User: The target is a RidA family protein: MPPKKAVVPRRLPAAIGPYSPGITIGELCFVSGQLPLPPDGGPLPETIERQTEQAIRNLEAVLAEEGLGLADVVKVSVFLTDLDDFAAMNGIYAQRFPAPRPARTVVEVSRLPQGSRIEIEAIAHR

The starting nanobody, numbered sequentially along its chain, is: QLQLVESGGGLVQAGGSMRLSCAASGTYEKAVFGWHRQAPGKQRELVARILDGETAYDDSVKGRFTISRDNTKNTVYLQMNSLKVEDTAVYYCAATVSESKDWYEFKFYWGQGTQVTVSS

This is the structural model for those sequences.
Amino acid sequence: MPPKKAVVPRRLPAAIGPYSPGITIGELCFVSGQLPLPPDGGPLPETIERQTEQAIRNLEAVLAEEGLGLADVVKVSVFLTDLDDFAAMNGIYAQRFPAPRPARTVVEVSRLPQGSRIEIEAIAHR
Amino acid sequence: QLQLVESGGGLVQAGGSMRLSCAASGTYEKAVFGWHRQAPGKQRELVARILDGETAYDDSVKGRFTISRDNTKNTVYLQMNSLKVEDTAVYYCAATVSESKDWYEFKFYWGQGTQVTVSS
């Protein structure tokens, strides 16, 4: 059984807290939920479309550390603070994830960190 | 609020050594400090980071670079030895800072950068 290995994404600021931005084991890569925080320290984007795009870019940065991309993602969970944002989120999502698209869950949650309207986590396979 | 000010960059011959400093001012509960670099035409990438004495390094600099922190001076250092032309970049000090014990509230801070040029 190969040991798990922490993914340390060089293109993102260092994580703070008791978790890894990603974990690889064998051919699988588990990516922690990505908030739409700009890596340069700027404010959250104002629209759900721009938050979705930023969260997906942050997800990409973690995958890229392992030589993976969005095409390698097999499962996505999307957390929204308001399901009325679904169509706008889905429009950006459809542009970014190529076919065959990953298995997906989308749910509404009461709150997300930093006042975010979206968080995205993923599992990728090499 | 946290401010980060880098110093110590400049021109150095390949094989040489250089030490960068990052003075941190402000208040925080907990911080991860790191050094990133941006070579011409490339994205800014993490080189080293330190949290509570634990360090981690990019493979390209392991064994050559050492990150350290002086808590009494609130300063983070990057000691760079055996420098290569490929190490030429603007080096940025960075911090991910928790301003409370809640852990889900954190902010990213960046210095303005200092140029390191390694000549052959």

Expert: All structures and outcomes here are computed predictions, untested by experiment.

User: What does tyrosine in place of Ala56 do? This CDR2 alanine has no steady contact with the target.

Expert: Predicted binding is stronger, and this design becomes the parent. Tyr56 rests against target Val8, and binder Thr96 gains packing against target Ala14. The larger side chain probably reaches a hydrophobic surface that alanine cannot.

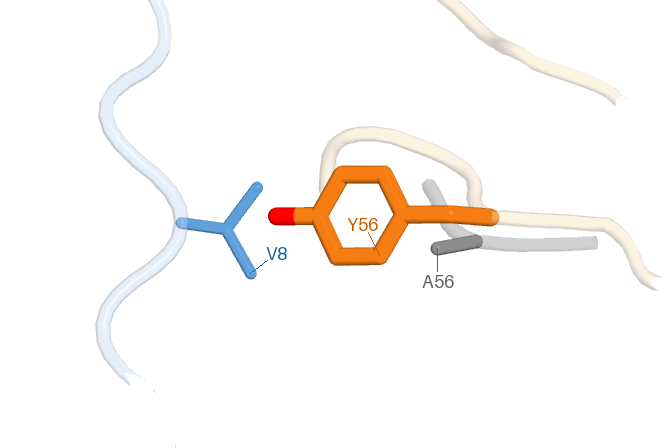
Tyrosine (orange) in place of Ala56 (gray), with target Val8 (blue). Only one of the repeated predictions is pictured each time, with dashes for its possible hydrogen bonds; the text counts only contacts that most of the models share.

User: What about glutamate in place of Leu51 in CDR2, with leucine in place of Tyr104 in CDR3? Leu51 makes no lasting contact, while Tyr104 lies against target Pro113.

Expert: Computed binding goes up, so both substitutions pass into the parent. Leu104 forms a backbone-to-backbone hydrogen bond with target Gln114, and Glu51 grazes target Ile16 and Gly17. The smaller leucine may let the backbones approach, though neither substitution is tested alone.

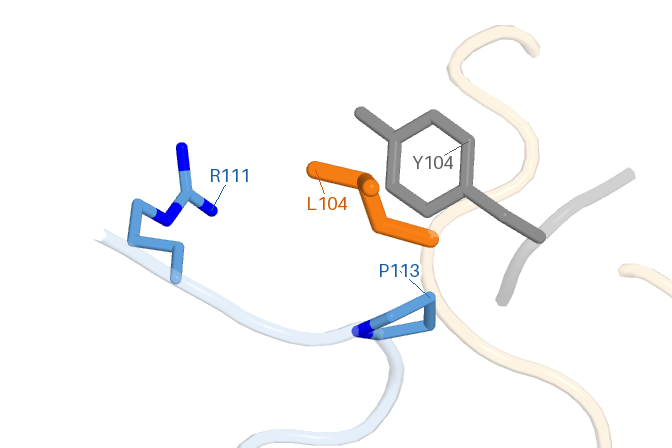
Leucine in place of Tyr104, with target Arg111 and Pro113.

User: And leucine in place of Lys107, a CDR3 residue that just brushes target Gln114?

Expert: This design is predicted to bind more weakly, and the parent stays. Leucine brushes the same glutamine. Elsewhere, binder Arg44 gains a salt bridge to target Asp40, and binder Lys30 loses its packing against target Ile16. These mixed changes don't clearly explain the drop.

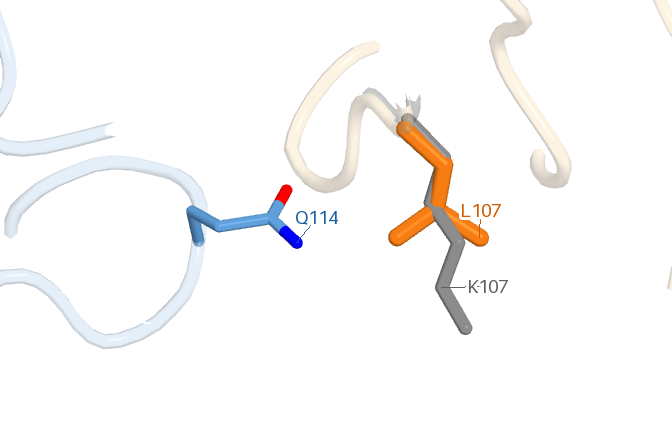
Leucine in place of Lys107, with target Gln114.

User: Asp58 in CDR2 forms a salt bridge with target Arg10. What happens with glycine in its place?

Expert: Predicted binding is weaker, so the parent keeps aspartate. Glycine makes no steady contact, and binder Glu45 also loses its salt bridge to target Arg11. This pair of arginines seems to need acidic partners, and glycine may loosen the backbone as well.

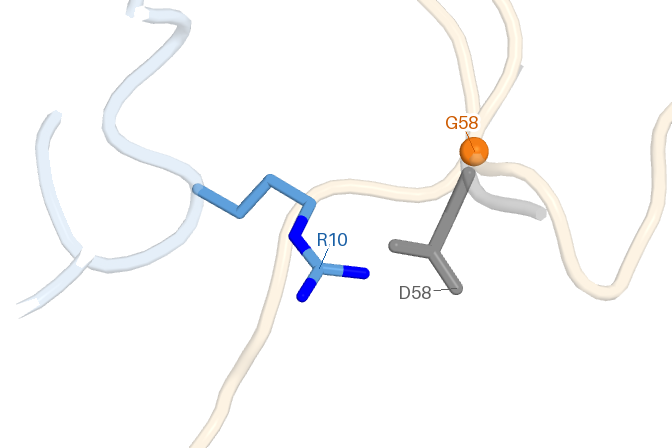
Glycine in place of Asp58, with target Arg10.

User: How about threonine in place of Ser100 and tyrosine in place of Trp103, both in CDR3? Ser100 has no stable contact, and Trp103 covers target Ile16 and Gly17.

Expert: Computed binding is about the same, and neither is carried forward. Thr100 stays off the target, while Tyr103 covers target Ile16, Gly17 and Pro18. Either aromatic ring appears able to lie along this loop.

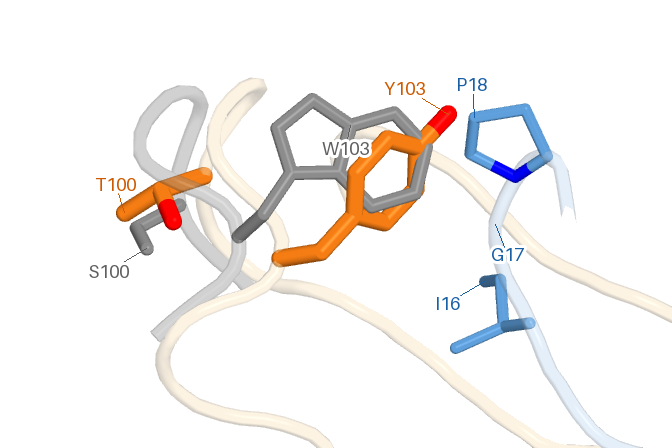
Tyrosine in place of Trp103 and threonine in place of Ser100, with target Ile16, Gly17 and Pro18.

User: What about tyrosine in place of Lys30, which leans on target Ile16 from CDR1?

Expert: The prediction is essentially unchanged, and the parent stays. Tyrosine meets the same isoleucine, so its ring may simply stand in for the hydrocarbon part of lysine.

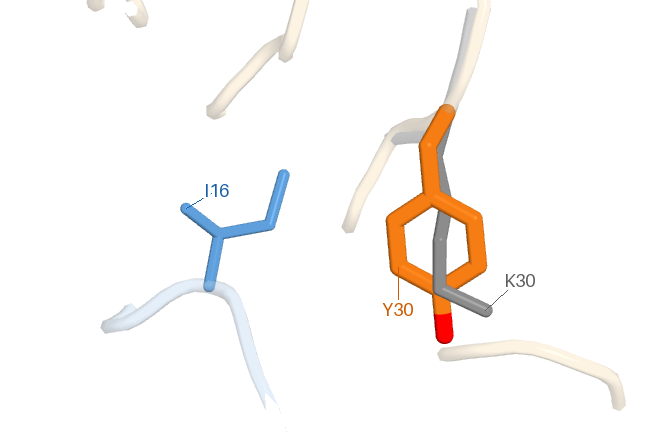
Tyrosine in place of Lys30, with target Ile16.

User: Thr96 in CDR3 hydrogen-bonds to the backbone of target Ala14 and packs against that residue and target Ile16. What does methionine in its place do?

Expert: Computed binding goes down sharply, and the design is set aside. It has no reliable modelled pose, so its contacts can't be read. Methionine lacks the hydroxyl and is longer, so it plausibly loses the hydrogen bond and crowds the loop.

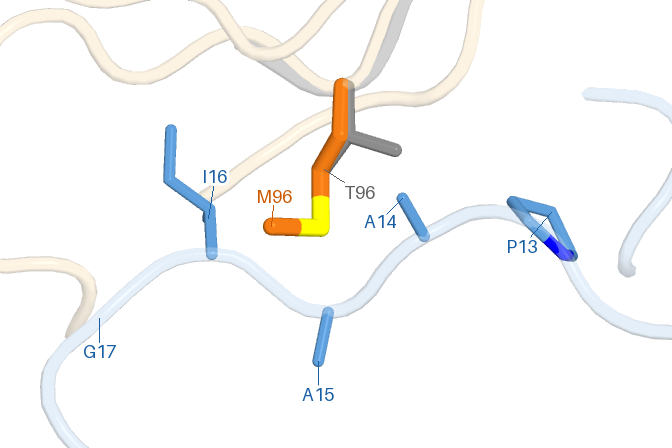
Methionine in place of Thr96, laid onto the parent's pose, with target Pro13 through Gly17.

User: And serine in place of Val32, which sits against target Ala14 and Ile16 from CDR1?

Expert: It comes out behind in the prediction, so valine stays. Ser32 still touches target Ile16 and hydrogen-bonds to the backbone of target Ala15, while binder Glu51 gains a hydrogen bond to the backbone of target Gly17. Valine's packing against target Ala14 is gone, however. The new bonds may not repay the cost of taking polar groups out of water.

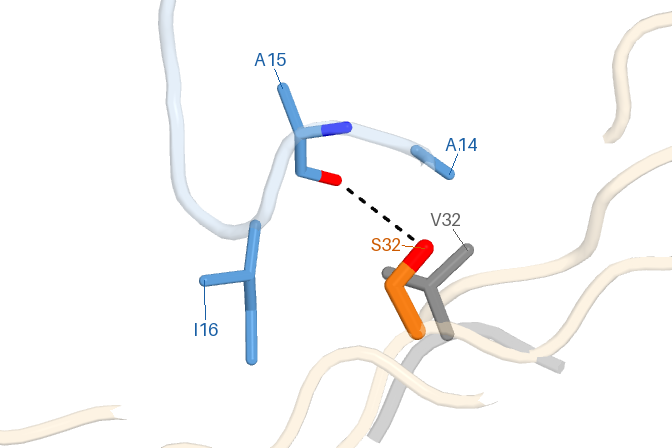
Serine in place of Val32, with target Ala14, Ala15 and Ile16.

User: What about phenylalanine in place of Ala31, with tyrosine in place of Thr96? Ala31 in CDR1 grazes target Ile16, and Thr96 holds target Ala14 and Ile16.

Expert: Predicted binding is far weaker, and the parent stands. Phe31 finds no steady contact. Tyr96 lies against target Pro13 and Ile16 without the hydrogen bond, and binder Val32 and Phe108 lose target Ala14 and Leu37, respectively. A bulky residue at 96 may disturb its neighbours, though Phe31 could contribute.

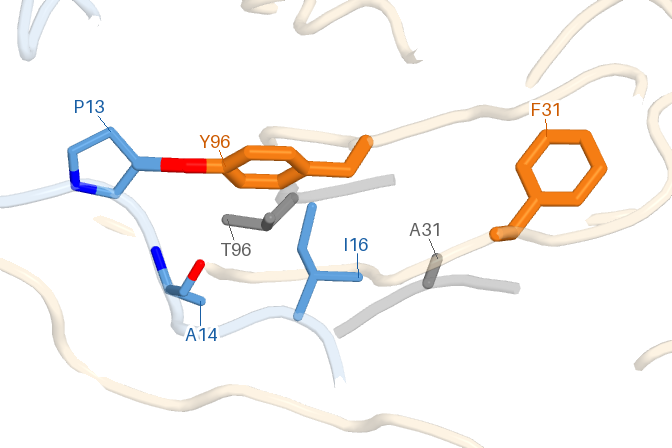
Tyrosine in place of Thr96 and phenylalanine in place of Ala31, with target Pro13, Ala14 and Ile16.

User: How does tryptophan in place of Val32 fare alongside serine in place of Arg49? Val32 contacts target Ala14 and Ile16, and Arg49 in CDR2 lightly touches target Val8 and Ala14.

Expert: The design comes out far behind in the prediction and is dropped. No trustworthy pose emerges. Tryptophan may be too large for valine's space, but its effect can't be separated from losing the arginine.

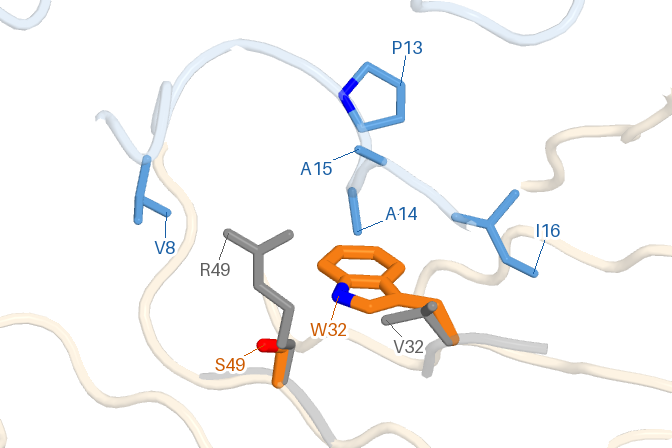
Tryptophan in place of Val32 and serine in place of Arg49, laid onto the parent's pose, with target Val8 and Pro13 through Ile16.

User: And isoleucine in place of Thr96, with tryptophan in place of Phe108? Thr96 bonds to target Ala14, while Phe108 in CDR3 nestles against target Pro13, Leu37 and Pro39.

Expert: The pair is predicted to weaken binding greatly, so neither is kept. Trp108 extends to target Asp40 and Gly41. Ile96 touches target Pro13, Ala14 and Ile16 but lacks the hydrogen bond, and binder Val32 loses both its contacts. The extra packing apparently can't make up for those losses.

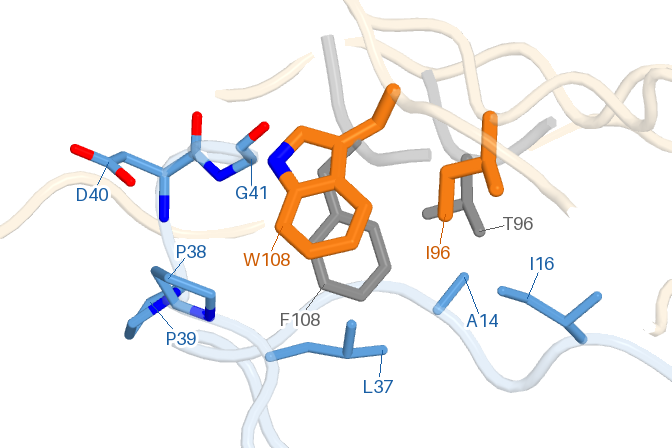
Tryptophan in place of Phe108 and isoleucine in place of Thr96, with target Ala14, Ile16 and Leu37 through Gly41.

User: What about valine alone in place of Thr96, beside target Ala14 and Ile16?

Expert: Computed binding goes down steeply, and threonine stays. Val96 retains only target Ile16, while binder Phe108 and Trp110 lose their hold on target Pro39, and Trp110 on target Asp40 too. Valine has nearly threonine's shape, with a methyl replacing the hydroxyl, which points to the hydrogen bond as the key feature. All four replacements lack that bond or the means to form it.

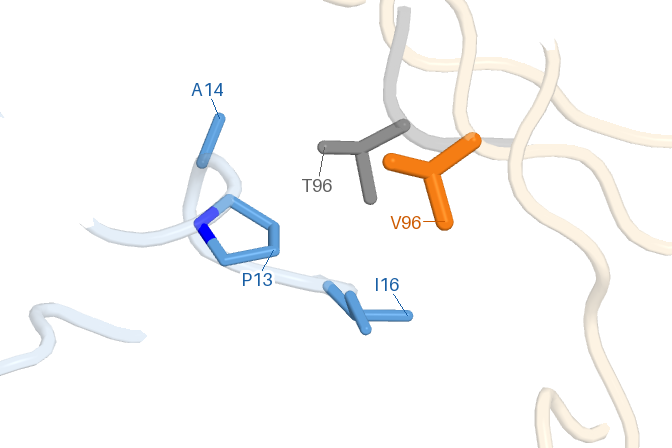
Valine in place of Thr96, with target Pro13, Ala14 and Ile16.

User: What do arginine in place of Trp103 and isoleucine in place of Phe108 do? Trp103 covers target Ile16 and Gly17, and Phe108 meets target Pro13, Leu37 and Pro39.

Expert: This design is predicted to bind more weakly than the parent, which stays. Arg103 only skims target Arg111. Ile108 contacts target Pro13 and Gly41 but misses Leu37 and Pro39. These nonpolar surfaces probably prefer broad rings, though each substitution's share is unknown.

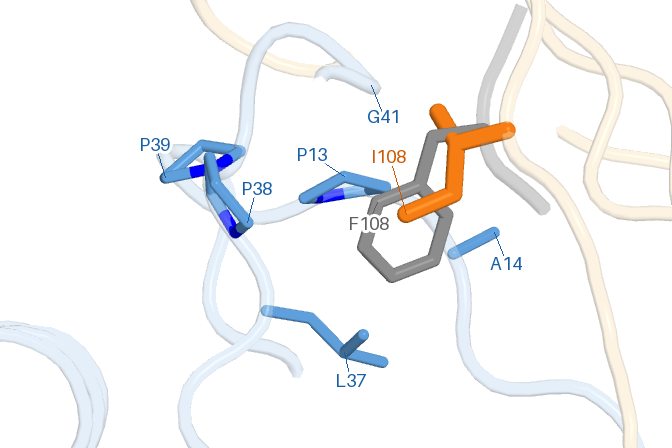
Isoleucine in place of Phe108, with target Pro13, Ala14, Leu37, Pro38, Pro39 and Gly41.

User: And phenylalanine in place of Val97, a CDR3 residue in marginal contact with target Ile16?

Expert: Predicted binding is weaker, so valine remains. The contact stays marginal, and binder Leu104 gains packing against target Pro113. The contacts don't account for the loss.

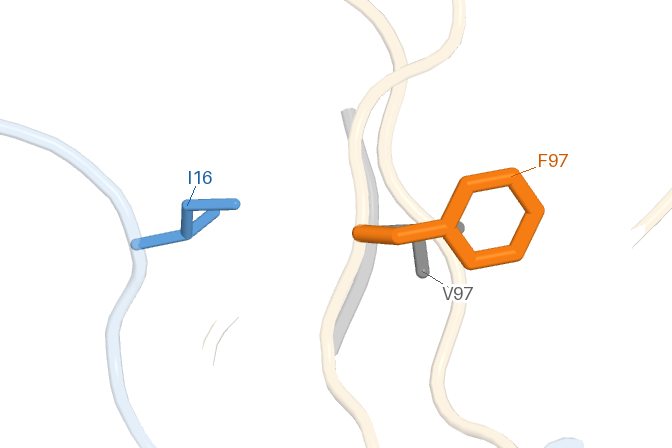
Phenylalanine in place of Val97, with target Ile16.

User: How about tryptophan in place of Lys30, with tyrosine in place of Phe106? Both old residues touch target Ile16, and Phe106 in CDR3 also meets target Gln114 through packing and a backbone hydrogen bond.

Expert: The design comes out roughly level in the prediction, leaving the parent unchanged. Both new rings touch target Ile16. Tyr106 keeps the hydrogen bond and trades packing against target Gln114 for Leu37. The main interactions survive, which may be why little changes.

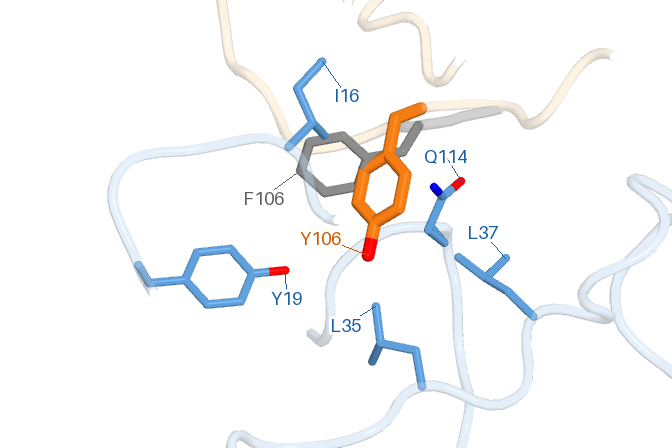
Tyrosine in place of Phe106, with target Ile16, Tyr19, Leu35, Leu37 and Gln114.

User: What about arginine in place of Lys30 and isoleucine in place of Tyr56? The old residues rest on target Ile16 and Val8, respectively.

Expert: The design is predicted to bind more tightly and becomes the parent. Both new side chains only brush those partners, while binder Phe106 gains packing against target Leu35. The contacts offer no clear explanation, and neither substitution can be credited alone.

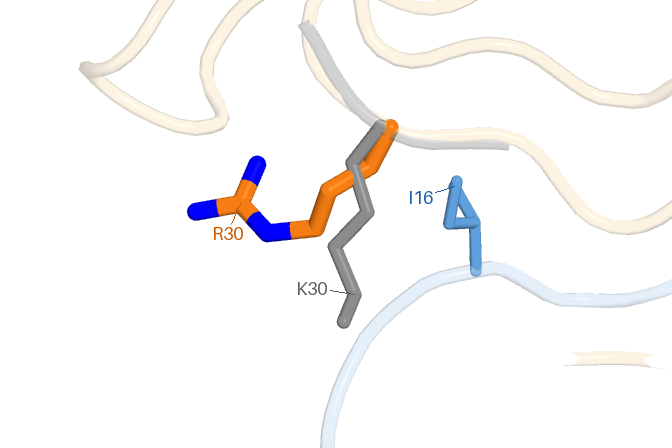
Arginine in place of Lys30, with target Ile16.

User: Which design ranks highest overall?

Expert: That parent does, with predicted binding far stronger than the start's. It carries Arg30, Glu51, Ile56 and Leu104: QLQLVESGGGLVQAGGSMRLSCAASGTYERAVFGWHRQAPGKQRELVARIEDGETIYDDSVKGRFTISRDNTKNTVYLQMNSLKVEDTAVYYCAATVSESKDWLEFKFYWGQGTQVTVSS

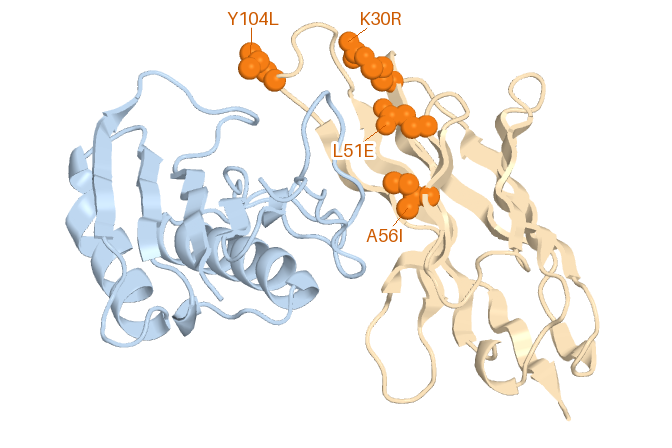
The final complex, with the target pale blue, the binder pale orange and side chains that differ from the start as orange spheres.

User: What does this target want from a binder?

Expert: The predictions favor threonine at binder position 96, bonded to the backbone of target Ala14, and a compact hydrophobic valine at 32, against target Ala14 and Ile16. They favor aromatic rings at 103, 106 and 108 over the target's nonpolar loops, around Pro13, Ile16, Leu37 and Pro39, with framework Trp110 alongside. The binder's backbone at 104 and 106 bonds to target Gln114. Target Arg10 and Arg11 suit acidic partners, here binder Glu45 and Asp58, supported by framework Gln43 and Leu46.

Binder position 30 accepts several large side chains, and both tyrosine and isoleucine appear at 56 in favored designs. The predictions disfavor replacing Thr96, removing the acid at 58, serine at 32, phenylalanine at 97 and leucine at 107. On the less direct evidence of paired substitutions, they also disfavor bulk at 32 and giving up the rings at 103 and 108.